User: The target is a CRISPR type III-associated protein domain-containing protein from Megamonas: MGIYKIKIIAKSSLLLATNKSDITIDTQVIHDRYGMPYFPAKRFKGLLYESALEMAEISQEKWITIKEIDELFGISDSESNIRMENFYLPNYEQMCKDWQYLNNQYKGIFTKQSVLELYTDIRFQTAIDKETGTAKSTSLYNMQVIDQGTEFEGAIELVKDTDENLLILILALKNLRFVGAKRNRGYGEIYCKWENNEDRYNEVLNKLKNRVI

The starting nanobody is: QVKLEESGGGSVQTGGSLRLTCAASGRTDGILAMGWFRQAPGKEREFVSGIRLIIGDTGYADSVKGRFTISRDNAKNTVDLQMNSLKPEDTAIYYCAASENGHFAPSEDYYDYWGQGTQVTVSS

Modelled complex:
Amino acid sequence: MGIYKIKIIAKSSLLLATNKSDITIDTQVIHDRYGMPYFPAKRFKGLLYESALEMAEISQEKWITIKEIDELFGISDSESNIRMENFYLPNYEQMCKDWQYLNNQYKGIFTKQSVLELYTDIRFQTAIDKETGTAKSTSLYNMQVIDQGTEFEGAIELVKDTDENLLILILALKNLRFVGAKRNRGYGEIYCKWENNEDRYNEVLNKLKNRVI
Amino acid sequence: QVKLEESGGGSVQTGGSLRLTCAASGRTDGILAMGWFRQAPGKEREFVSGIRLIIGDTGYADSVKGRFTISRDNAKNTVDLQMNSLKPEDTAIYYCAASENGHFAPSEDYYDYWGQGTQVTVSS
Repeated sequence: MGIYKIKIIAKSSLLLATNKSDITIDTQVIHDRYGMPYFPAKRFKGLLYESALEMAEISQEKWITIKEIDELFGISDSESNIRMENFYLPNYEQMCKDWQYLNNQYKGIFTKQSVLELYTDIRFQTAIDKETGTAKSTSLYNMQVIDQGTEFEGAIELVKDTDENLLILILALKNLRFVGAKRNRGYGEIYCKWENNEDRYNEVLNKLKNRVI
Repeated sequence: QVKLEESGGGSVQTGGSLRLTCAASGRTDGILAMGWFRQAPGKEREFVSGIRLIIGDTGYADSVKGRFTISRDNAKNTVDLQMNSLKPEDTAIYYCAASENGHFAPSEDYYDYWGQGTQVTVSS
């Protein structure tokens, strides 16, 4: 089994939204019980899957194949060979202790919402009319975004740590640059940084370069 | 779906040691963190220790740091709590907890699954 530490860096403000809103915010950021934003494992896994499919298409399946990708991600009836954690803010254990203490000592002040506001900002945006490509005449809405420069840390485990499975992960991570719809390119830019096992990463990537080139 | 069973509790004198084990069974592939809580008579349940099952990071409450050691065996789906230099204040029911979130936290509602608890008694 291979364990790979990944850091997700917000290169622009991120909209990692729930489908729920509160009274004052039309779109709210996904957050934990303490109010801290996080990157859900299920959402990141879906993004990696789509990124891997893009790499298969780009290479006309010469680098990696759709069949190999589907086996890795457990899309058919097979068990997934990839496991991942939710990605949390750096120093998460200490931050949980600190927010728990403050919530207990200052009830009503350090709430889930007030903590969330420390990691986020409110943006006002006009809805785009898809037929015209212009702003809707009466629509201005607010949305909560995760601040640019925010880092999330987590691990990805390859249950079968083969060169083929690692290559899929490498290419998917290198290609994954945005979270959200393409028309939202002012938001959602990310960089996925590989934090360990650099020798194995380079070995597998160089084998691909030597075969293709 | 997930079942947690604690073992290894009992009575010991001050300065003694005990080793608790939590065994996870059922659909455990979604369990990414485990931890220990304890509840003394008349007190709220409190965090003792936690471990991330993929990456191996550990954490401890200040009251047990340096005396208790949490460890894992992913092949057996078990987590152990080695408790050394035990004090009467460590007397409590110890509960195993598990999370699908990949991290541990001091709040009880962070955890998805709970064991029934095992009694630890430390006499003077």

How does it sit?

Advisor: Its CDR3 loop lies against target Arg33, Tyr34, Tyr88 and the helix bearing Tyr92 and Glu93. CDR1 and CDR2 meet the target's strands around Lys5, Arg83 and nearby Glu85. Numbering is sequential along each chain, not an antibody scheme. Structures and binding changes alike come from a model's assessment of each variant, not from measurement.

User: What does swapping binder His103 to Ala do?

Advisor: Predicted affinity is about unchanged, so the start remains the template for further swaps. This CDR3 position keeps target Tyr88 and Tyr92 but loses Glu93. New contacts elsewhere, including a salt bridge from binder Arg52 to that glutamate, may compensate.

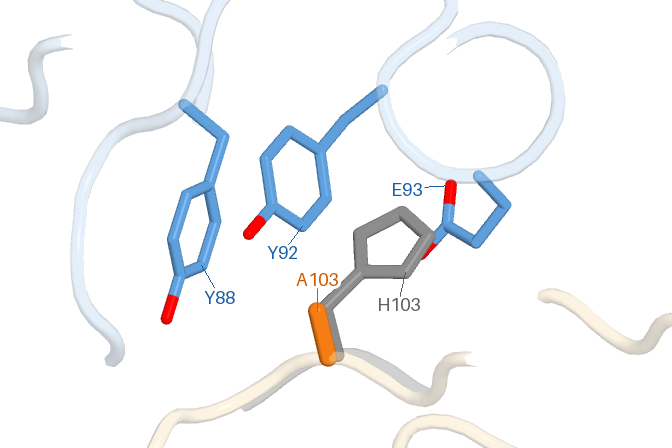
His103 to Ala, with the old side chain gray, the new one orange and target Tyr88, Tyr92 and Glu93 blue. The close-ups each come from a single predicted structure, whose polar contacts are dashed; only those that persist from model to model count as bonds in the text.

User: And Ser107 to His, also in CDR3?

Advisor: The modelled interaction gets stronger, and this design becomes the template. Like serine, histidine hydrogen-bonds to target Arg33 and rests against it, while a backbone bond to target Tyr34 disappears. These contacts don't explain the gain.

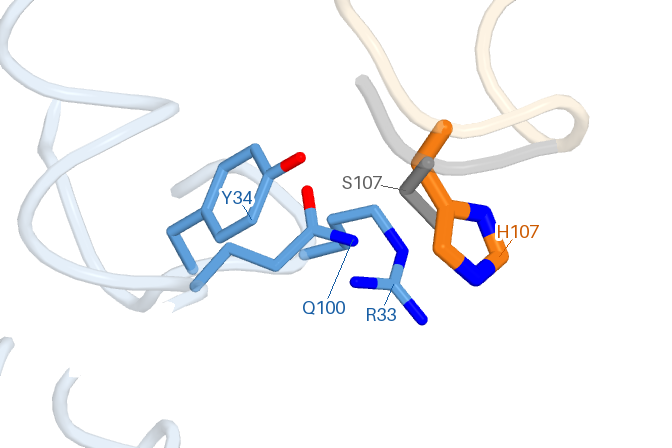
Ser107 to His beside target Arg33, Tyr34 and Gln100.

User: What about Leu32 to Tyr with His103 to Tyr?

Advisor: That design is far inferior by the score. In the template, binder Leu32 in CDR1 grazes target Arg83, Met84 and Glu85, while His103 lies against target Tyr88, Tyr92 and Glu93. The variant cannot be placed reliably, and neither swap can be blamed alone.

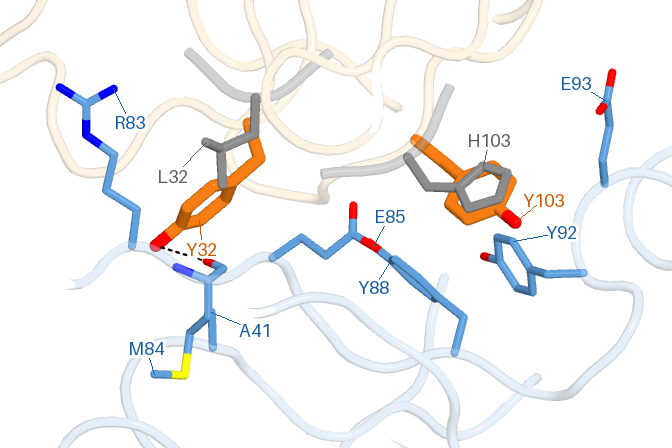
Leu32 to Tyr and His103 to Tyr, with target Arg83, Glu85, Tyr88 and Tyr92.

User: Leu32 to Phe by itself?

Advisor: Predicted affinity decreases sharply. The ring settles against target Met84, which leucine only brushed, but binder Ile55 loses target Lys5. The added bulk may shift neighboring CDR2.

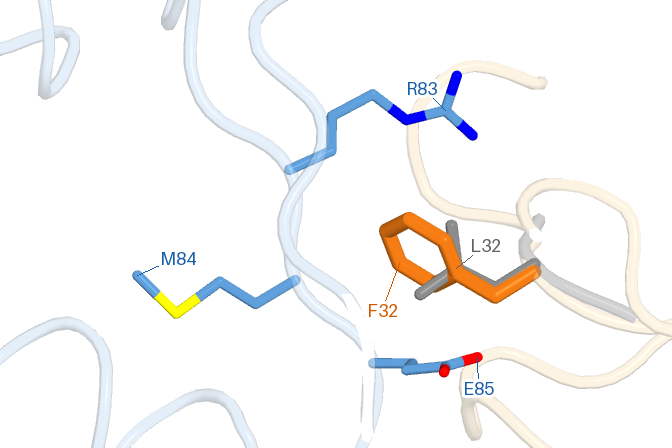
Leu32 to Phe near target Arg83, Met84 and Glu85.

User: How does His103 to Glu fare?

Advisor: The modelled interaction gets much weaker, with no dependable placement. Since alanine is tolerated, losing histidine's ring is an unlikely cause. A negative charge beside target Glu93 may be the trouble.

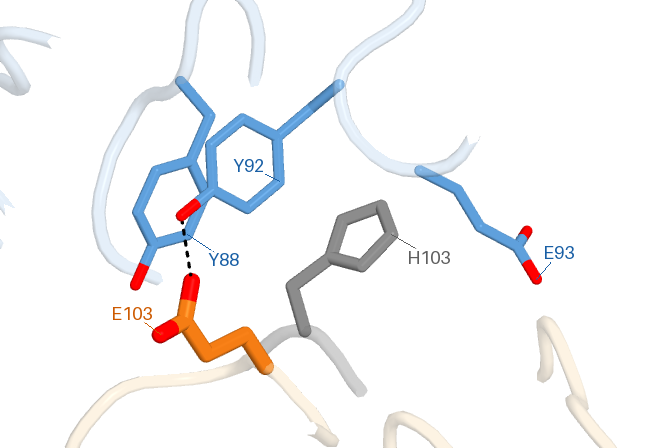
His103 to Glu with target Tyr88, Tyr92 and Glu93.

User: Asn101 to Asp, in CDR3?

Advisor: By the score, it is far inferior. Asparagine hydrogen-bonds to target Asn86, whereas aspartate hardly reaches it, and binder Asp109 loses its salt bridge to target Arg33. The site may need the amide's hydrogen-bond donor, which aspartate lacks.

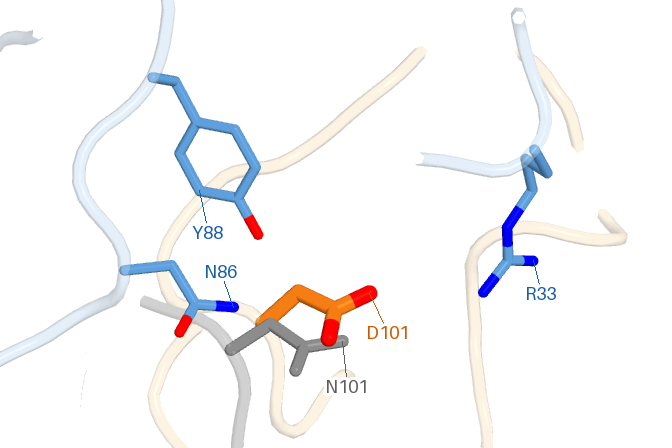
Asn101 to Asp with target Arg33, Asn86 and Tyr88.

User: What happens with Gly59 to Val in CDR2?

Advisor: Predicted affinity decreases. A glancing contact with target Glu93 becomes one with target Lys97. Binder Leu32 and Asn101 gain contacts, but Ile54 comes off target Arg83, suggesting that valine shifts the fit.

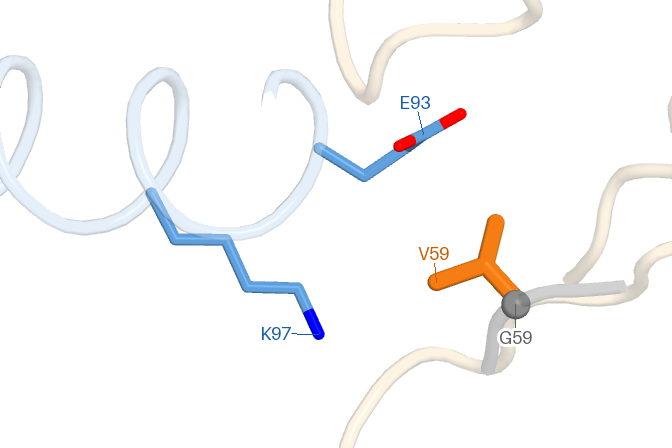
Gly59 to Val near target Glu93 and Lys97.

User: And Asp29 to Phe in CDR1?

Advisor: This design is superior by the score and becomes the template, retaining His107. Aspartate only skimmed target Arg83. Phenylalanine nestles against target Glu79, Ser80, Arg83 and Val159, and its backbone hydrogen-bonds to that arginine. A broad, uncharged ring probably covers this partly nonpolar patch better than a small acid.

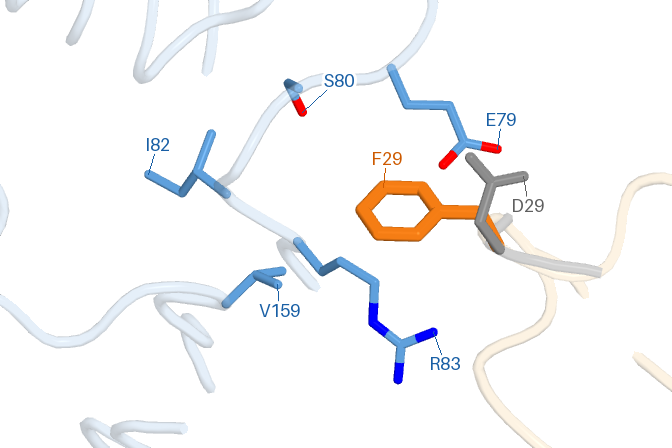
Asp29 to Phe among target Glu79, Ser80, Arg83 and Val159.

User: Asp109 to Gln, in CDR3?

Advisor: The modelled interaction weakens greatly. The salt bridge with target Arg33 gives way to a faint contact, suggesting that the negative charge matters here.

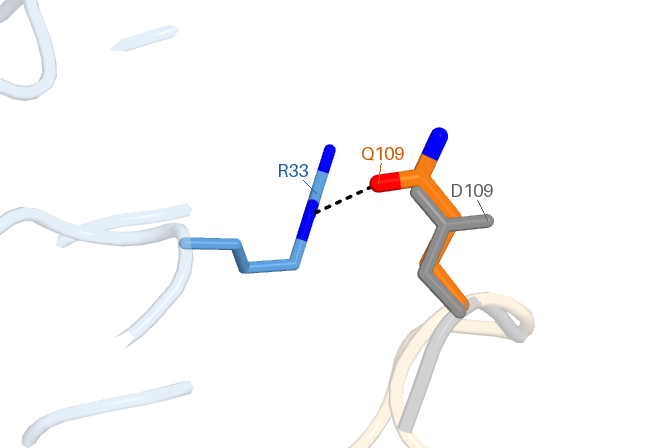
Asp109 to Gln beside target Arg33.

User: What does Ile31 to Gln do in CDR1?

Advisor: It brings a large decrease in predicted affinity. Glutamine presses on target Arg83 more than isoleucine did, but binder Leu32 loses that arginine and binder Tyr110 stops packing against target Tyr88. The new contact may displace more useful ones.

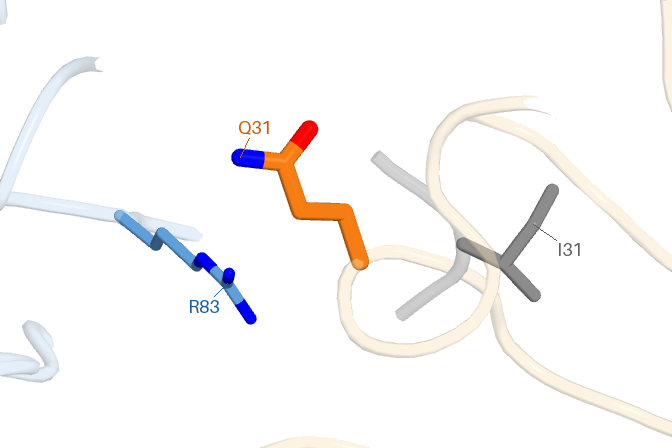
Ile31 to Gln beside target Arg83.

User: Asp57 to Thr together with Tyr110 to Phe?

Advisor: Predicted affinity increases, and both swaps join the template. Position 57 in CDR2 has no consistent target contact either way. In CDR3, Phe110 gives up tyrosine's hydrogen bond to target Tyr88 but lies against both that ring and target Tyr92. Binder Arg52 also gains a salt bridge to target Glu93. Better aromatic packing is plausible, though neither swap is tested alone.

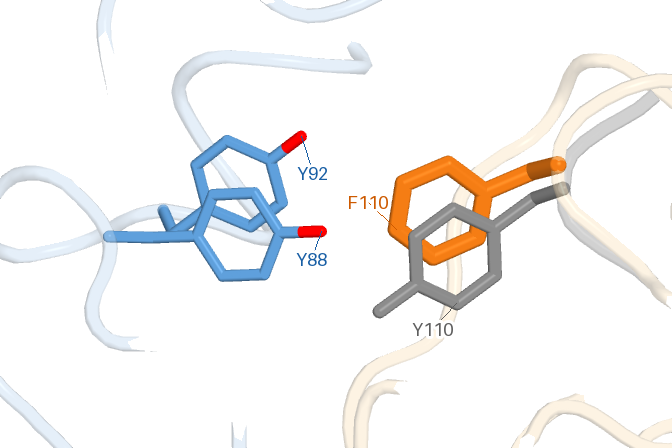
Tyr110 to Phe with target Tyr88 and Tyr92.

User: How about Ile54 to His with Ile55 to Asp, in CDR2?

Advisor: The pair is far inferior by the score. Asp55 forms a salt bridge with target Lys5, where isoleucine simply rested. However, Ile54 covered target Ile3, Arg83 and Glu157, and histidine only grazes the first. Binder Phe29 also loses part of its patch. The lost packing may outweigh the new charge pair.

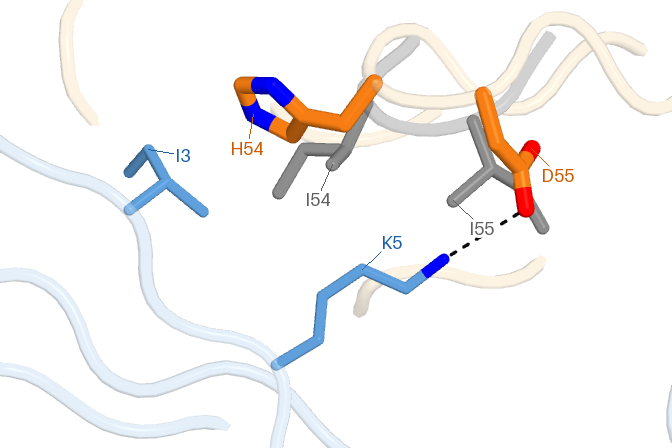
Ile54 to His and Ile55 to Asp near target Ile3 and Lys5, with the old binder overlaid on the new pose.

User: Leu32 to Ile?

Advisor: The modelled interaction becomes much weaker. Leucine touches target Arg83 and Glu85, while isoleucine keeps only the arginine, and binder Arg52 loses its bridge to target Glu93. Given phenylalanine's result too, this position seems sensitive to shape.

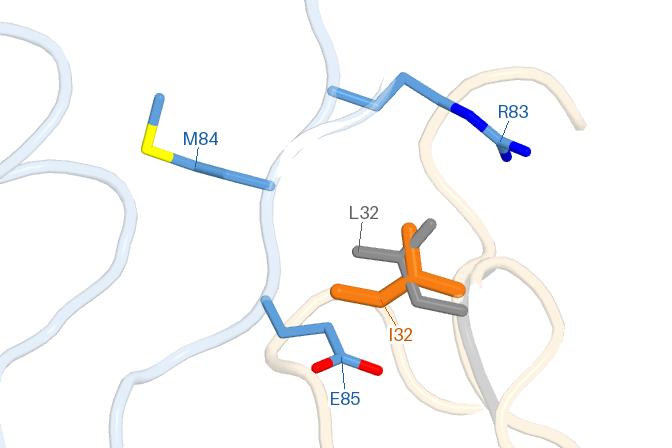
Leu32 to Ile near target Arg83, Met84 and Glu85.

User: His103 to Trp plus Phe104 to Arg, in CDR3?

Advisor: Predicted affinity decreases steeply. Tryptophan stays against target Tyr88 and Tyr92 but lacks histidine's hydrogen bonds to target Glu93 and the Asn86 backbone. Arg104 replaces packing against that glutamate with a salt bridge, while binder Arg52 loses its own bridge there and Pro106 leaves target Lys97 and Gln100. The arginines may compete, but the swaps' effects can't be separated.

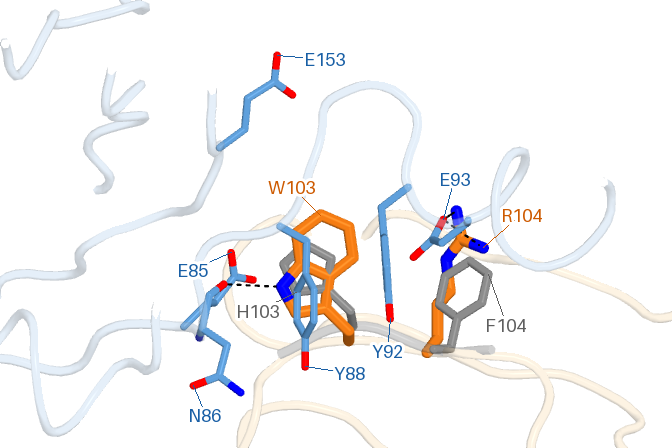
His103 to Trp and Phe104 to Arg, with target Asn86, Tyr88, Tyr92 and Glu93.

User: And Gly102 to Leu, in the same loop?

Advisor: The design is greatly inferior by the score. Glycine just brushes target Glu85, and the variant has no trustworthy pose. There may be no room for leucine, or the loop may need glycine's flexibility.

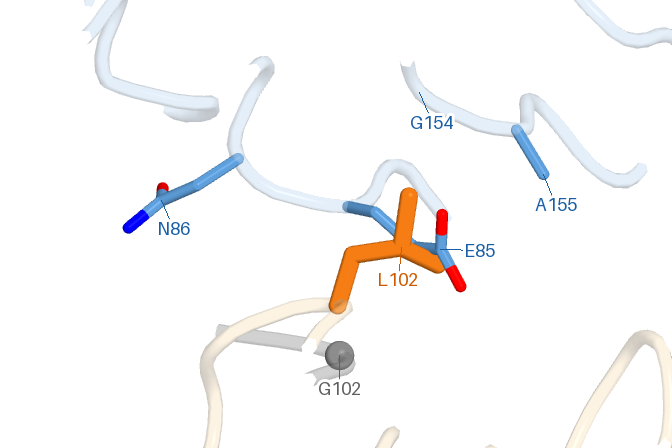
Gly102 to Leu overlaid on the earlier design's pose, with target Glu85, Asn86, Gly154 and Ala155.

User: Which design is best overall?

Advisor: The one combining Asp29 to Phe, Asp57 to Thr, Ser107 to His and Tyr110 to Phe. It is far superior to the start by the score, with a confidently predicted interface: QVKLEESGGGSVQTGGSLRLTCAASGRTFGILAMGWFRQAPGKEREFVSGIRLIIGTTGYADSVKGRFTISRDNAKNTVDLQMNSLKPEDTAIYYCAASENGHFAPHEDFYDYWGQGTQVTVSS

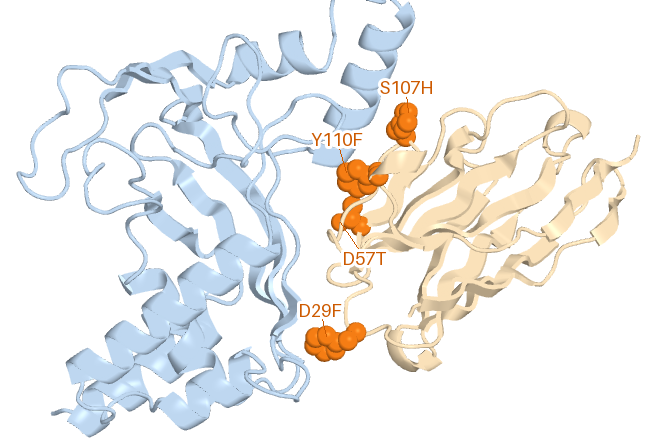
The final complex, target pale blue and binder pale orange, with side chains changed from the start as orange spheres.

User: What does this target want from a binder?

Advisor: On the strand side, the predictions favor an aromatic Phe29 by target Arg83 and Val159, leucine's shape at 32, and nonpolar Ile54 and Ile55. They favor opposite charges where binder Arg52 meets target Glu85 and Glu93, and where binder Asp109, alongside His107, meets target Arg33. In CDR3 they also prefer a neutral amide at 101, glycine at 102 and possibly phenylalanine at 110 against the target's tyrosines.

They disfavor acids at binder positions 101 and 103, aromatic bulk at 32, glutamine at 31 and valine at 59. A new contact, even a salt bridge, often fails to raise predicted affinity when established ones are lost.